An arginine on a strand of the target, a DUF861 domain-containing protein from Pseudaminobacter arsenicus, stands out in a site otherwise rich in acidic residues and threonines.

Target sequence: MVRIHEANAEKVTTNDLPTRTDGNPVHDSWPVFKNVNEKVRSGIWQSSAGAWVTEISGYTEFCYLIEGEALVTDQDGRVNHIKAGDAFVMPDGFTGRWEVAQFVKKYFVIANT

Starting 63-residue minibinder: MLEFLSPSLSDEELRRRARIGMAFLFRLQKAGKLTAKESVKAQIEVLRRYRKIMEEQKKKKQQ

Backbone model:
Amino acid sequence: MVRIHEANAEKVTTNDLPTRTDGNPVHDSWPVFKNVNEKVRSGIWQSSAGAWVTEISGYTEFCYLIEGEALVTDQDGRVNHIKAGDAFVMPDGFTGRWEVAQFVKKYFVIANT
Amino acid sequence: MLEFLSPSLSDEELRRRARIGMAFLFRLQKAGKLTAKESVKAQIEVLRRYRKIMEEQKKKKQQ
Repeated sequence: MVRIHEANAEKVTTNDLPTRTDGNPVHDSWPVFKNVNEKVRSGIWQSSAGAWVTEISGYTEFCYLIEGEALVTDQDGRVNHIKAGDAFVMPDGFTGRWEVAQFVKKYFVIANT
Repeated sequence: MLEFLSPSLSDEELRRRARIGMAFLFRLQKAGKLTAKESVKAQIEVLRRYRKIMEEQKKKKQQ
């Protein structure tokens, strides 16, 4: 059994992607688990305030929001307000825009599809 | 918008221009000149163009 906890991974920070269109959001991840072929990955991710676009290709992502909230607009123009306690899936082929006013932290599971 | 992202640009300049382009499209949405659907779609097309150029440049550097 692998516990998903920040102490079980080294933090990885990214902030150089062009997808970060507003503010200076800092994206941190803790890649706690990878299976042997690395097709299944799980951990913790967080962002400071800002906005960015996302395209998911070649994988599907399950998320559970631990803390904070976000607005996620999909390519159909539907705005989803996601808050702590919400679970959601970004399936393979998902495109959208995230907006975070203060902070967001989530558990994730990514599986290649 | 033609030639805004070009294979002749450095990686840093490509990244900077892609960010500017996507940010501009979101500003048009906030000004009421694009719907949310139009804005997201257009921003994703900029991202896809950026990624395609970067992948092509990576292949050339590996020759």

All structures and outcomes here are computed predictions rather than measurements, and real binding may differ.

That arginine is target Arg97. The binder's first helix lies along the target loop around Pro18 to Thr21, while its second crosses target Val53, Glu55 and Thr73. Each step makes substitutions in the parent sequence, the best binder so far. Residues belong to the binder unless identified as the target's.

## Step 1

What does Arg15Ile + Arg19Phe + Arg27Lys + Ala36Ser do?

It is expected to hurt badly. In the parent sequence, Arg15 and Arg19 rest against target Pro18, and Arg19 hydrogen-bonds to the backbone of target Arg20 and Gly23. Phenylalanine cannot supply those bonds, which may contribute, but the variant cannot be placed reliably. The starting design stays.

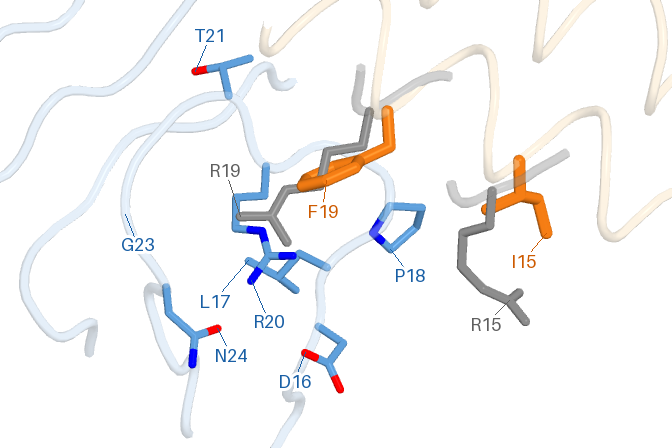
Arg19Phe and Arg15Ile near target Pro18, Arg20 and Gly23, with old side chains gray, new ones orange and target residues blue. Throughout, dashed lines are the polar contacts of just the one model drawn; the text counts only contacts that most of the models share.

## Step 2

How does Arg19Trp + Met22Lys fare?

This variant is predicted to bind far better and becomes the parent sequence. Trp19 gives up arginine's backbone bonds and lies against target Arg20 and Thr21. Where Met22 simply touched target Pro18 and Thr21, Lys22 hydrogen-bonds to the backbone of target Pro18 and Arg20 and reaches target Val53. Arg15 also gains a salt bridge to target Asp16. Lysine's amino group plausibly suits the loop's carbonyls, though neither substitution is tested alone.

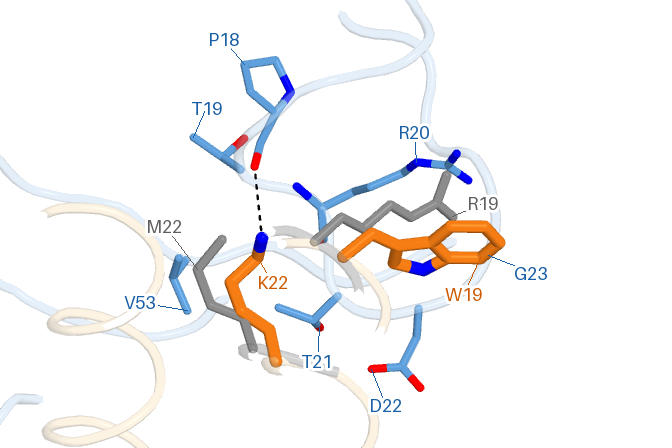
Met22Lys and Arg19Trp with target Pro18, Arg20, Thr21 and Val53.

## Step 3

What follows from Trp19Gln + Lys37Arg?

The predicted effect is strongly negative, and neither is kept. Trp19 had covered target Arg20 and Thr21, while Lys37 met target Asp76. With no dependable model of the new complex, these contacts leave the size of the loss unexplained.

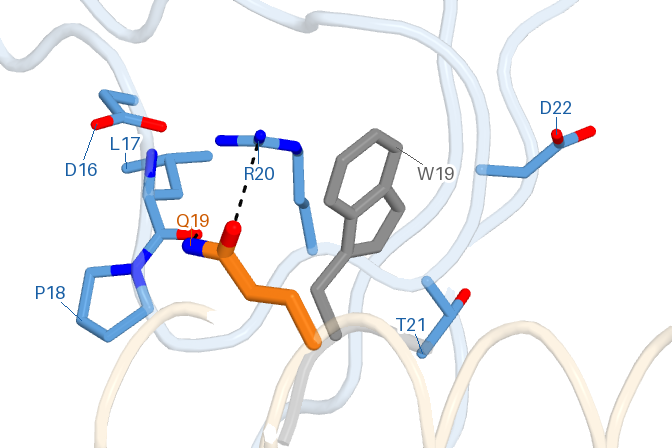
Trp19Gln beside target Arg20 and Thr21.

## Step 4

Does Trp19Tyr + Lys22Arg + Ile44Val + Arg51Ile help or hurt?

The set is expected to hurt greatly and is dropped. Its placement is uncertain, but isoleucine cannot keep Arg51's salt bridge to target Glu55, and valine offers less surface than Ile44 to target Val53 and Thr95. Arginine may also fit the loop backbone less neatly than Lys22.

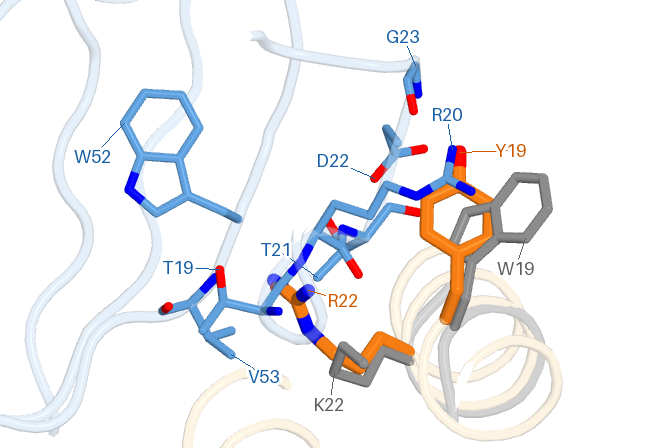
Lys22Arg and Trp19Tyr, overlaid on the parent's pose, near target Arg20, Thr21 and Val53.

## Step 5

What about Arg15Gln + Lys22Arg + Phe26Leu + Leu47Phe?

A much weaker binder is expected, so the parent sequence stands. Glutamine removes the charge paired with target Asp16, leucine removes the ring against target Arg97, and Phe47 might crowd target Thr19 and Val53. These remain guesses, since no clear binding arrangement emerges.

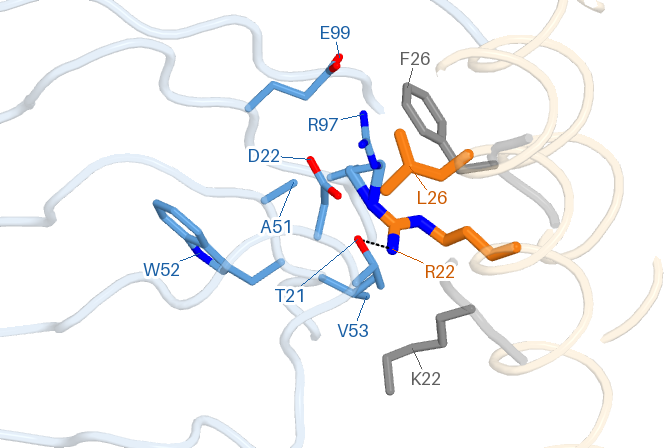
Lys22Arg and Phe26Leu with target Thr21, Val53 and Arg97.

## Step 6

How does the binder respond to Phe26Leu + Ala36Leu + Val40Ala + Gln43Asn?

The combination is predicted to be very damaging and is discarded. Val40 had fitted against target Thr73 and Gly96, and Gln43 had hydrogen-bonded to target Arg97. Shortening both while adding bulk beside target Gly77 may spoil the fit, although the new geometry is unresolved.

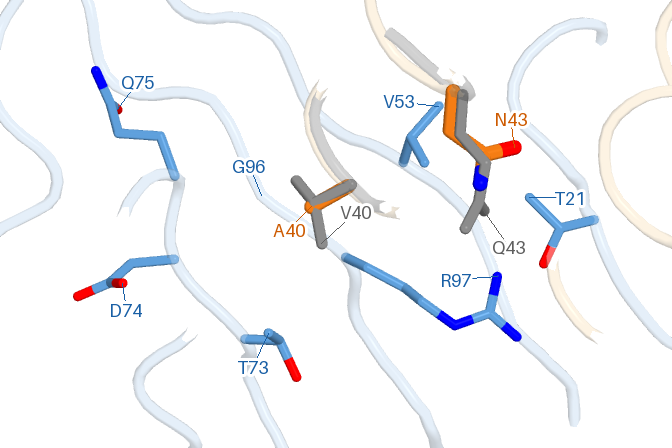
Val40Ala and Gln43Asn, overlaid on the parent's pose, near target Thr73, Gly96 and Arg97.

## Step 7

What is the effect of Ser6Pro + Trp19Arg + Gln43Glu + Arg49Tyr?

The design is predicted to bind far worse and is set aside. Trp19 had touched the target loop and Gln43 the target's Val53 and Arg97, whereas Ser6 and Arg49 had no lasting contact. The variant has no trustworthy placement, and the old contacts do not identify a cause.

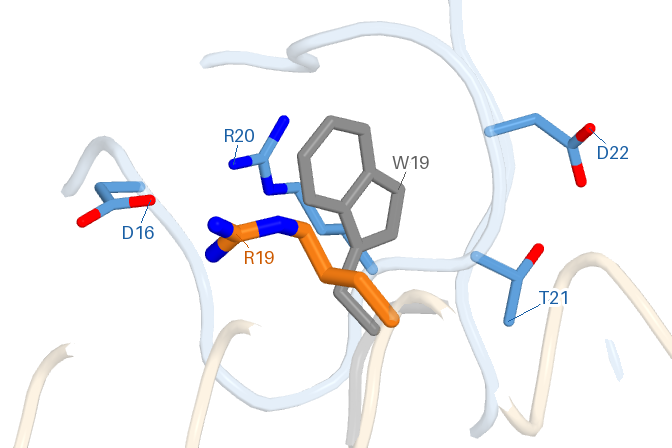
Trp19Arg, overlaid on the parent's pose, near target Asp16, Arg20 and Thr21.

## Step 8

Where does Phe26Asn + Val40Ala + Leu47Ile + Arg48Leu lead?

Its predicted effect is sharply negative, leaving the parent sequence in place. Leu48 still touches target Glu55 but cannot form arginine's salt bridge. Asn26 replaces ring contact with hydrogen bonds to target Arg97 and the target Thr21 backbone. Ala40 leaves target Gly96, while Ile47 keeps leucine's partners. The new bonds apparently fail to repay the lost charge pairing and nonpolar surface.

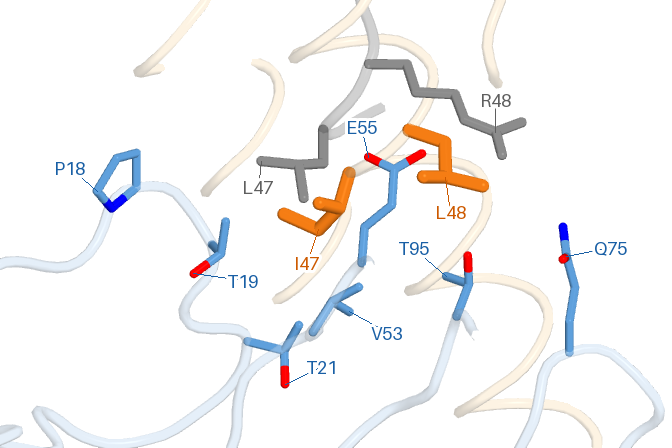
Leu47Ile and Arg48Leu with target Thr19, Val53, Glu55 and Thr95.

## Step 9

How does Trp19His + Val40Glu compare with the parent sequence?

It is expected to be a far weaker binder and is not retained. Glutamate puts a charge where valine sat against target Thr73 and Gly96, and burying it could be costly. Histidine also offers the target loop a smaller ring. The model is too uncertain to separate these possibilities.

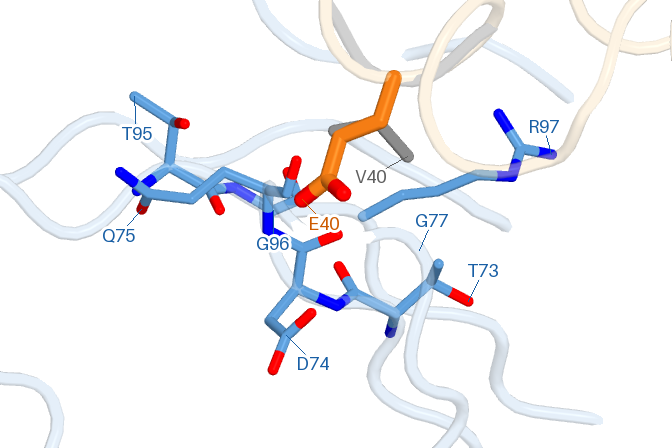
Val40Glu, overlaid on the parent's pose, near target Thr73, Asp74 and Gly96.

## Step 10

What happens with Leu9Ala + Trp19Arg + Lys41Arg + Gln43Glu?

These substitutions are predicted to be advantageous together, and all carry forward. Glu43 turns glutamine's hydrogen bond with target Arg97 into a salt bridge and also bonds to target Thr21. Unlike the unengaged lysine, Arg41 pairs with target Asp76 and bonds to the backbone of target Gln75. Gln29 gains a hydrogen bond to target Arg97, and Ala9 stays off the interface.

Complementary charges probably outweigh the repulsion between Arg19 and target Arg20. Step 7 also contained Trp19Arg + Gln43Glu, so the accompanying substitutions evidently matter.

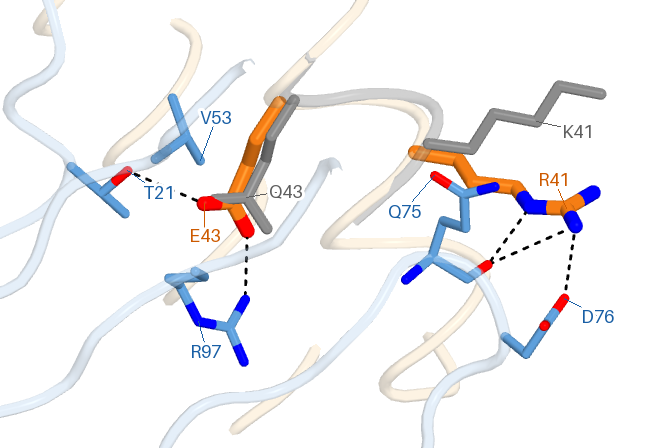
Gln43Glu and Lys41Arg with target Thr21, Gln75, Asp76 and Arg97.

## Step 11

What does Arg15Thr + Arg19Gln + Ala23Ser + Phe26Tyr bring?

The variant is predicted to bind worse and is dropped. Gln19 hydrogen-bonds to target Leu17 and Arg20, Ser23 makes a backbone bond with target Thr21, and Tyr26 bonds to target Glu99. However, Thr15 loses arginine's salt bridge and backbone bond to target Asp16, which may cost more than the additions return.

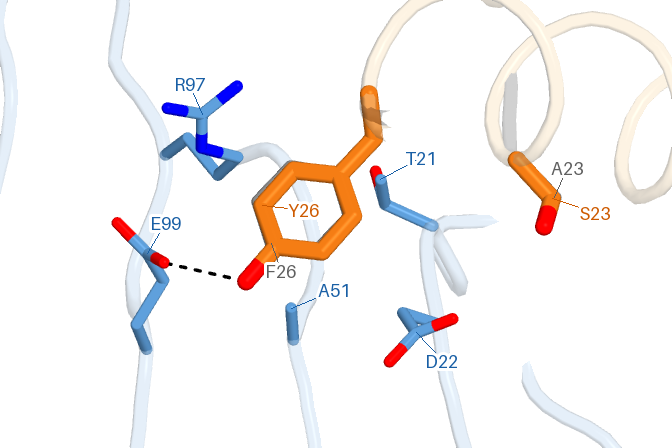
Phe26Tyr and Ala23Ser with target Thr21, Arg97 and Glu99.

## Step 12

How does Arg19Gln + Leu47Met turn out?

The pair is predicted to be tolerated, with essentially no change, and the parent sequence stays. Gln19 touches target Arg20 without arginine's repulsion. Met47 keeps leucine's contacts with target Thr19 and Val53 and adds target Pro18, while Lys22 loses target Thr19. These shifts may be small or may cancel.

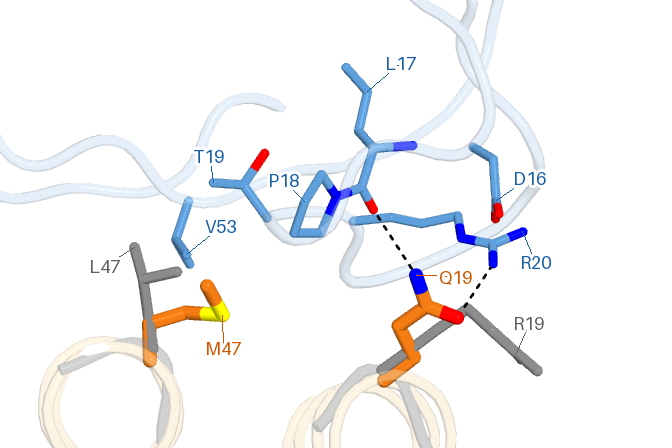
Leu47Met and Arg19Gln with target Pro18, Thr19, Arg20 and Val53.

## Step 13

What results from Arg19Gln + Lys22Gly + Lys37Arg + Leu47Met?

This set is expected to help and gives the new parent sequence. Gly22 surrenders lysine's backbone bonds and only grazes target Thr21, but Gln19 now hydrogen-bonds to target Asp16, Leu17 and Arg20. Met47 extends to target Thr54 and Glu55, and Arg37 stays against target Asp76, although Arg51 loses its salt bridge to target Glu55.

Only Lys22Gly + Lys37Arg distinguishes this from step 12. Perhaps removing the side chain at 22 lets Gln19 settle against the loop, which would also fit step 3, where Gln19 and Arg37 fared poorly alongside Lys22.

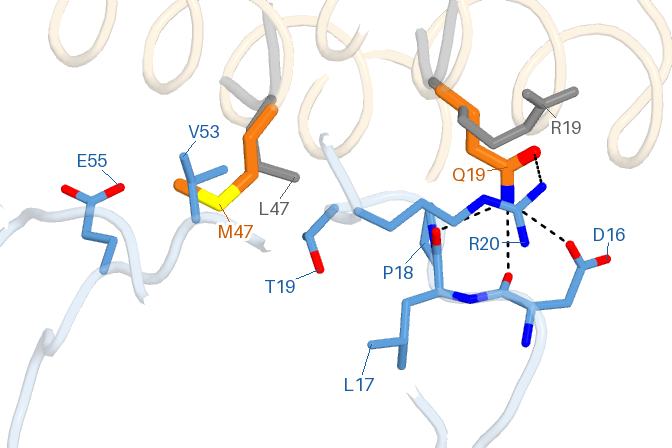
Arg19Gln and Leu47Met with target Asp16, Leu17, Arg20, Val53 and Glu55.

## Step 14

Which way does Gly21Leu + Glu43Gln move the design?

The predicted effect is large and negative, so neither stays. Gln43 hydrogen-bonds to target Thr21 but forfeits the salt bridge with target Arg97. That loss is the likelier cause, because position 21 has no persistent target contact before or after, though leucine could affect the binder's own fold.

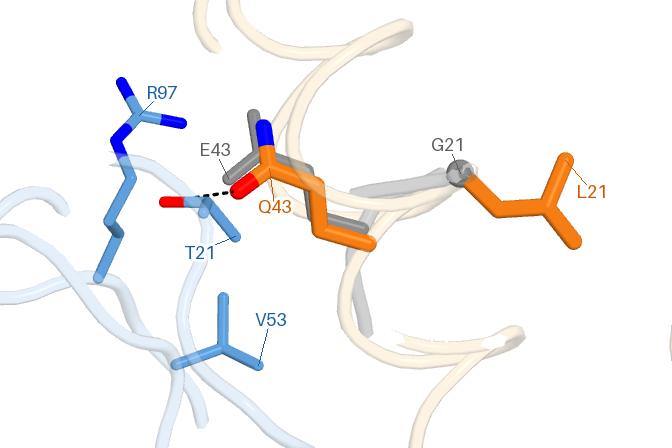
Glu43Gln and Gly21Leu with target Thr21, Val53 and Arg97.

## Step 15

How does Arg15Val + Phe26Tyr + Arg37Lys + Glu43Gln perform?

It is expected to be a much weaker binder and is discarded. Val15 loses the salt bridge to target Asp16, and Gln43 reduces the one with target Arg97 to a hydrogen bond. Tyr26 bonds to target Glu99 but leaves target Thr21, Asp22 and Ala51, while Lys37 still meets target Asp76. As in steps 11 and 14, lost charge pairing is a plausible explanation.

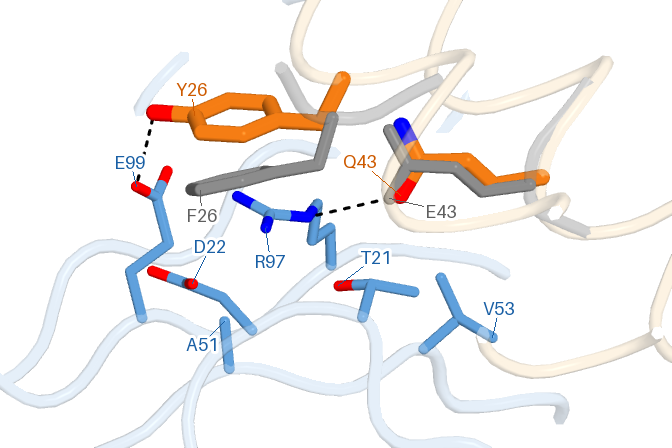
Phe26Tyr and Glu43Gln with target Thr21, Ala51, Arg97 and Glu99.

## Step 16

What comes of Arg16Asp + Lys30Leu + Arg41Glu + Glu43Lys?

The set is predicted to be severely damaging and is not adopted. The original residues form salt bridges with target Asp16, Glu99, Asp76 and Arg97, respectively. Leucine removes a charge and the other substitutions reverse theirs, probably turning attraction into repulsion, though no credible complex is available to confirm it.

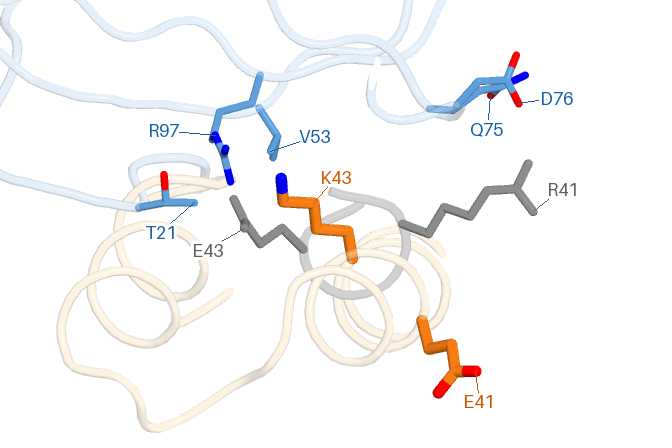
Glu43Lys and Arg41Glu, overlaid on the parent's pose, near target Gln75, Asp76 and Arg97.

## What the target favors

The best design comes from step 13 and is predicted to bind far better than the start. It carries Leu9Ala + Arg19Gln + Met22Gly + Lys37Arg + Lys41Arg + Gln43Glu + Leu47Met.

Final sequence: MLEFLSPSASDEELRRRAQIGGAFLFRLQKAGKLTARESVRAEIEVMRRYRKIMEEQKKKKQQ

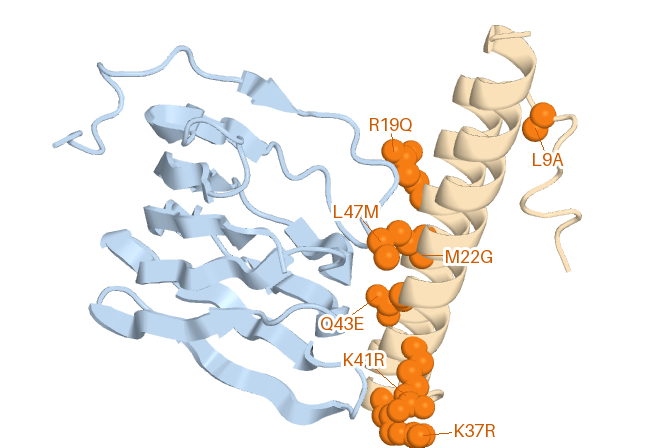
The final complex, with the target pale blue, the binder pale orange and side chains that differ from the start as orange spheres.

The predictions favor matched charges: glutamate at binder position 43 for target Arg97, and basic residues facing target Asp16 (positions 15 and 16), Glu99 (30), Asp76 (41) and Glu55 (48). Between these, they favor nonpolar contact, with Phe26 against target Arg97, Val40 against target Thr73 and Gly96, and Ile44 and Met47 over target Val53.

The target loop appears to want hydrogen-bond donors for its backbone, supplied either by Lys22 or by Gln19 alongside Gly22, so those positions are best chosen together. Designs that neutralize or reverse the salt bridges at 15, 41 or 43, replace Phe26, or shrink or charge Val40 are predicted to bind worse. Because every step combines substitutions, each of these preferences remains an inference.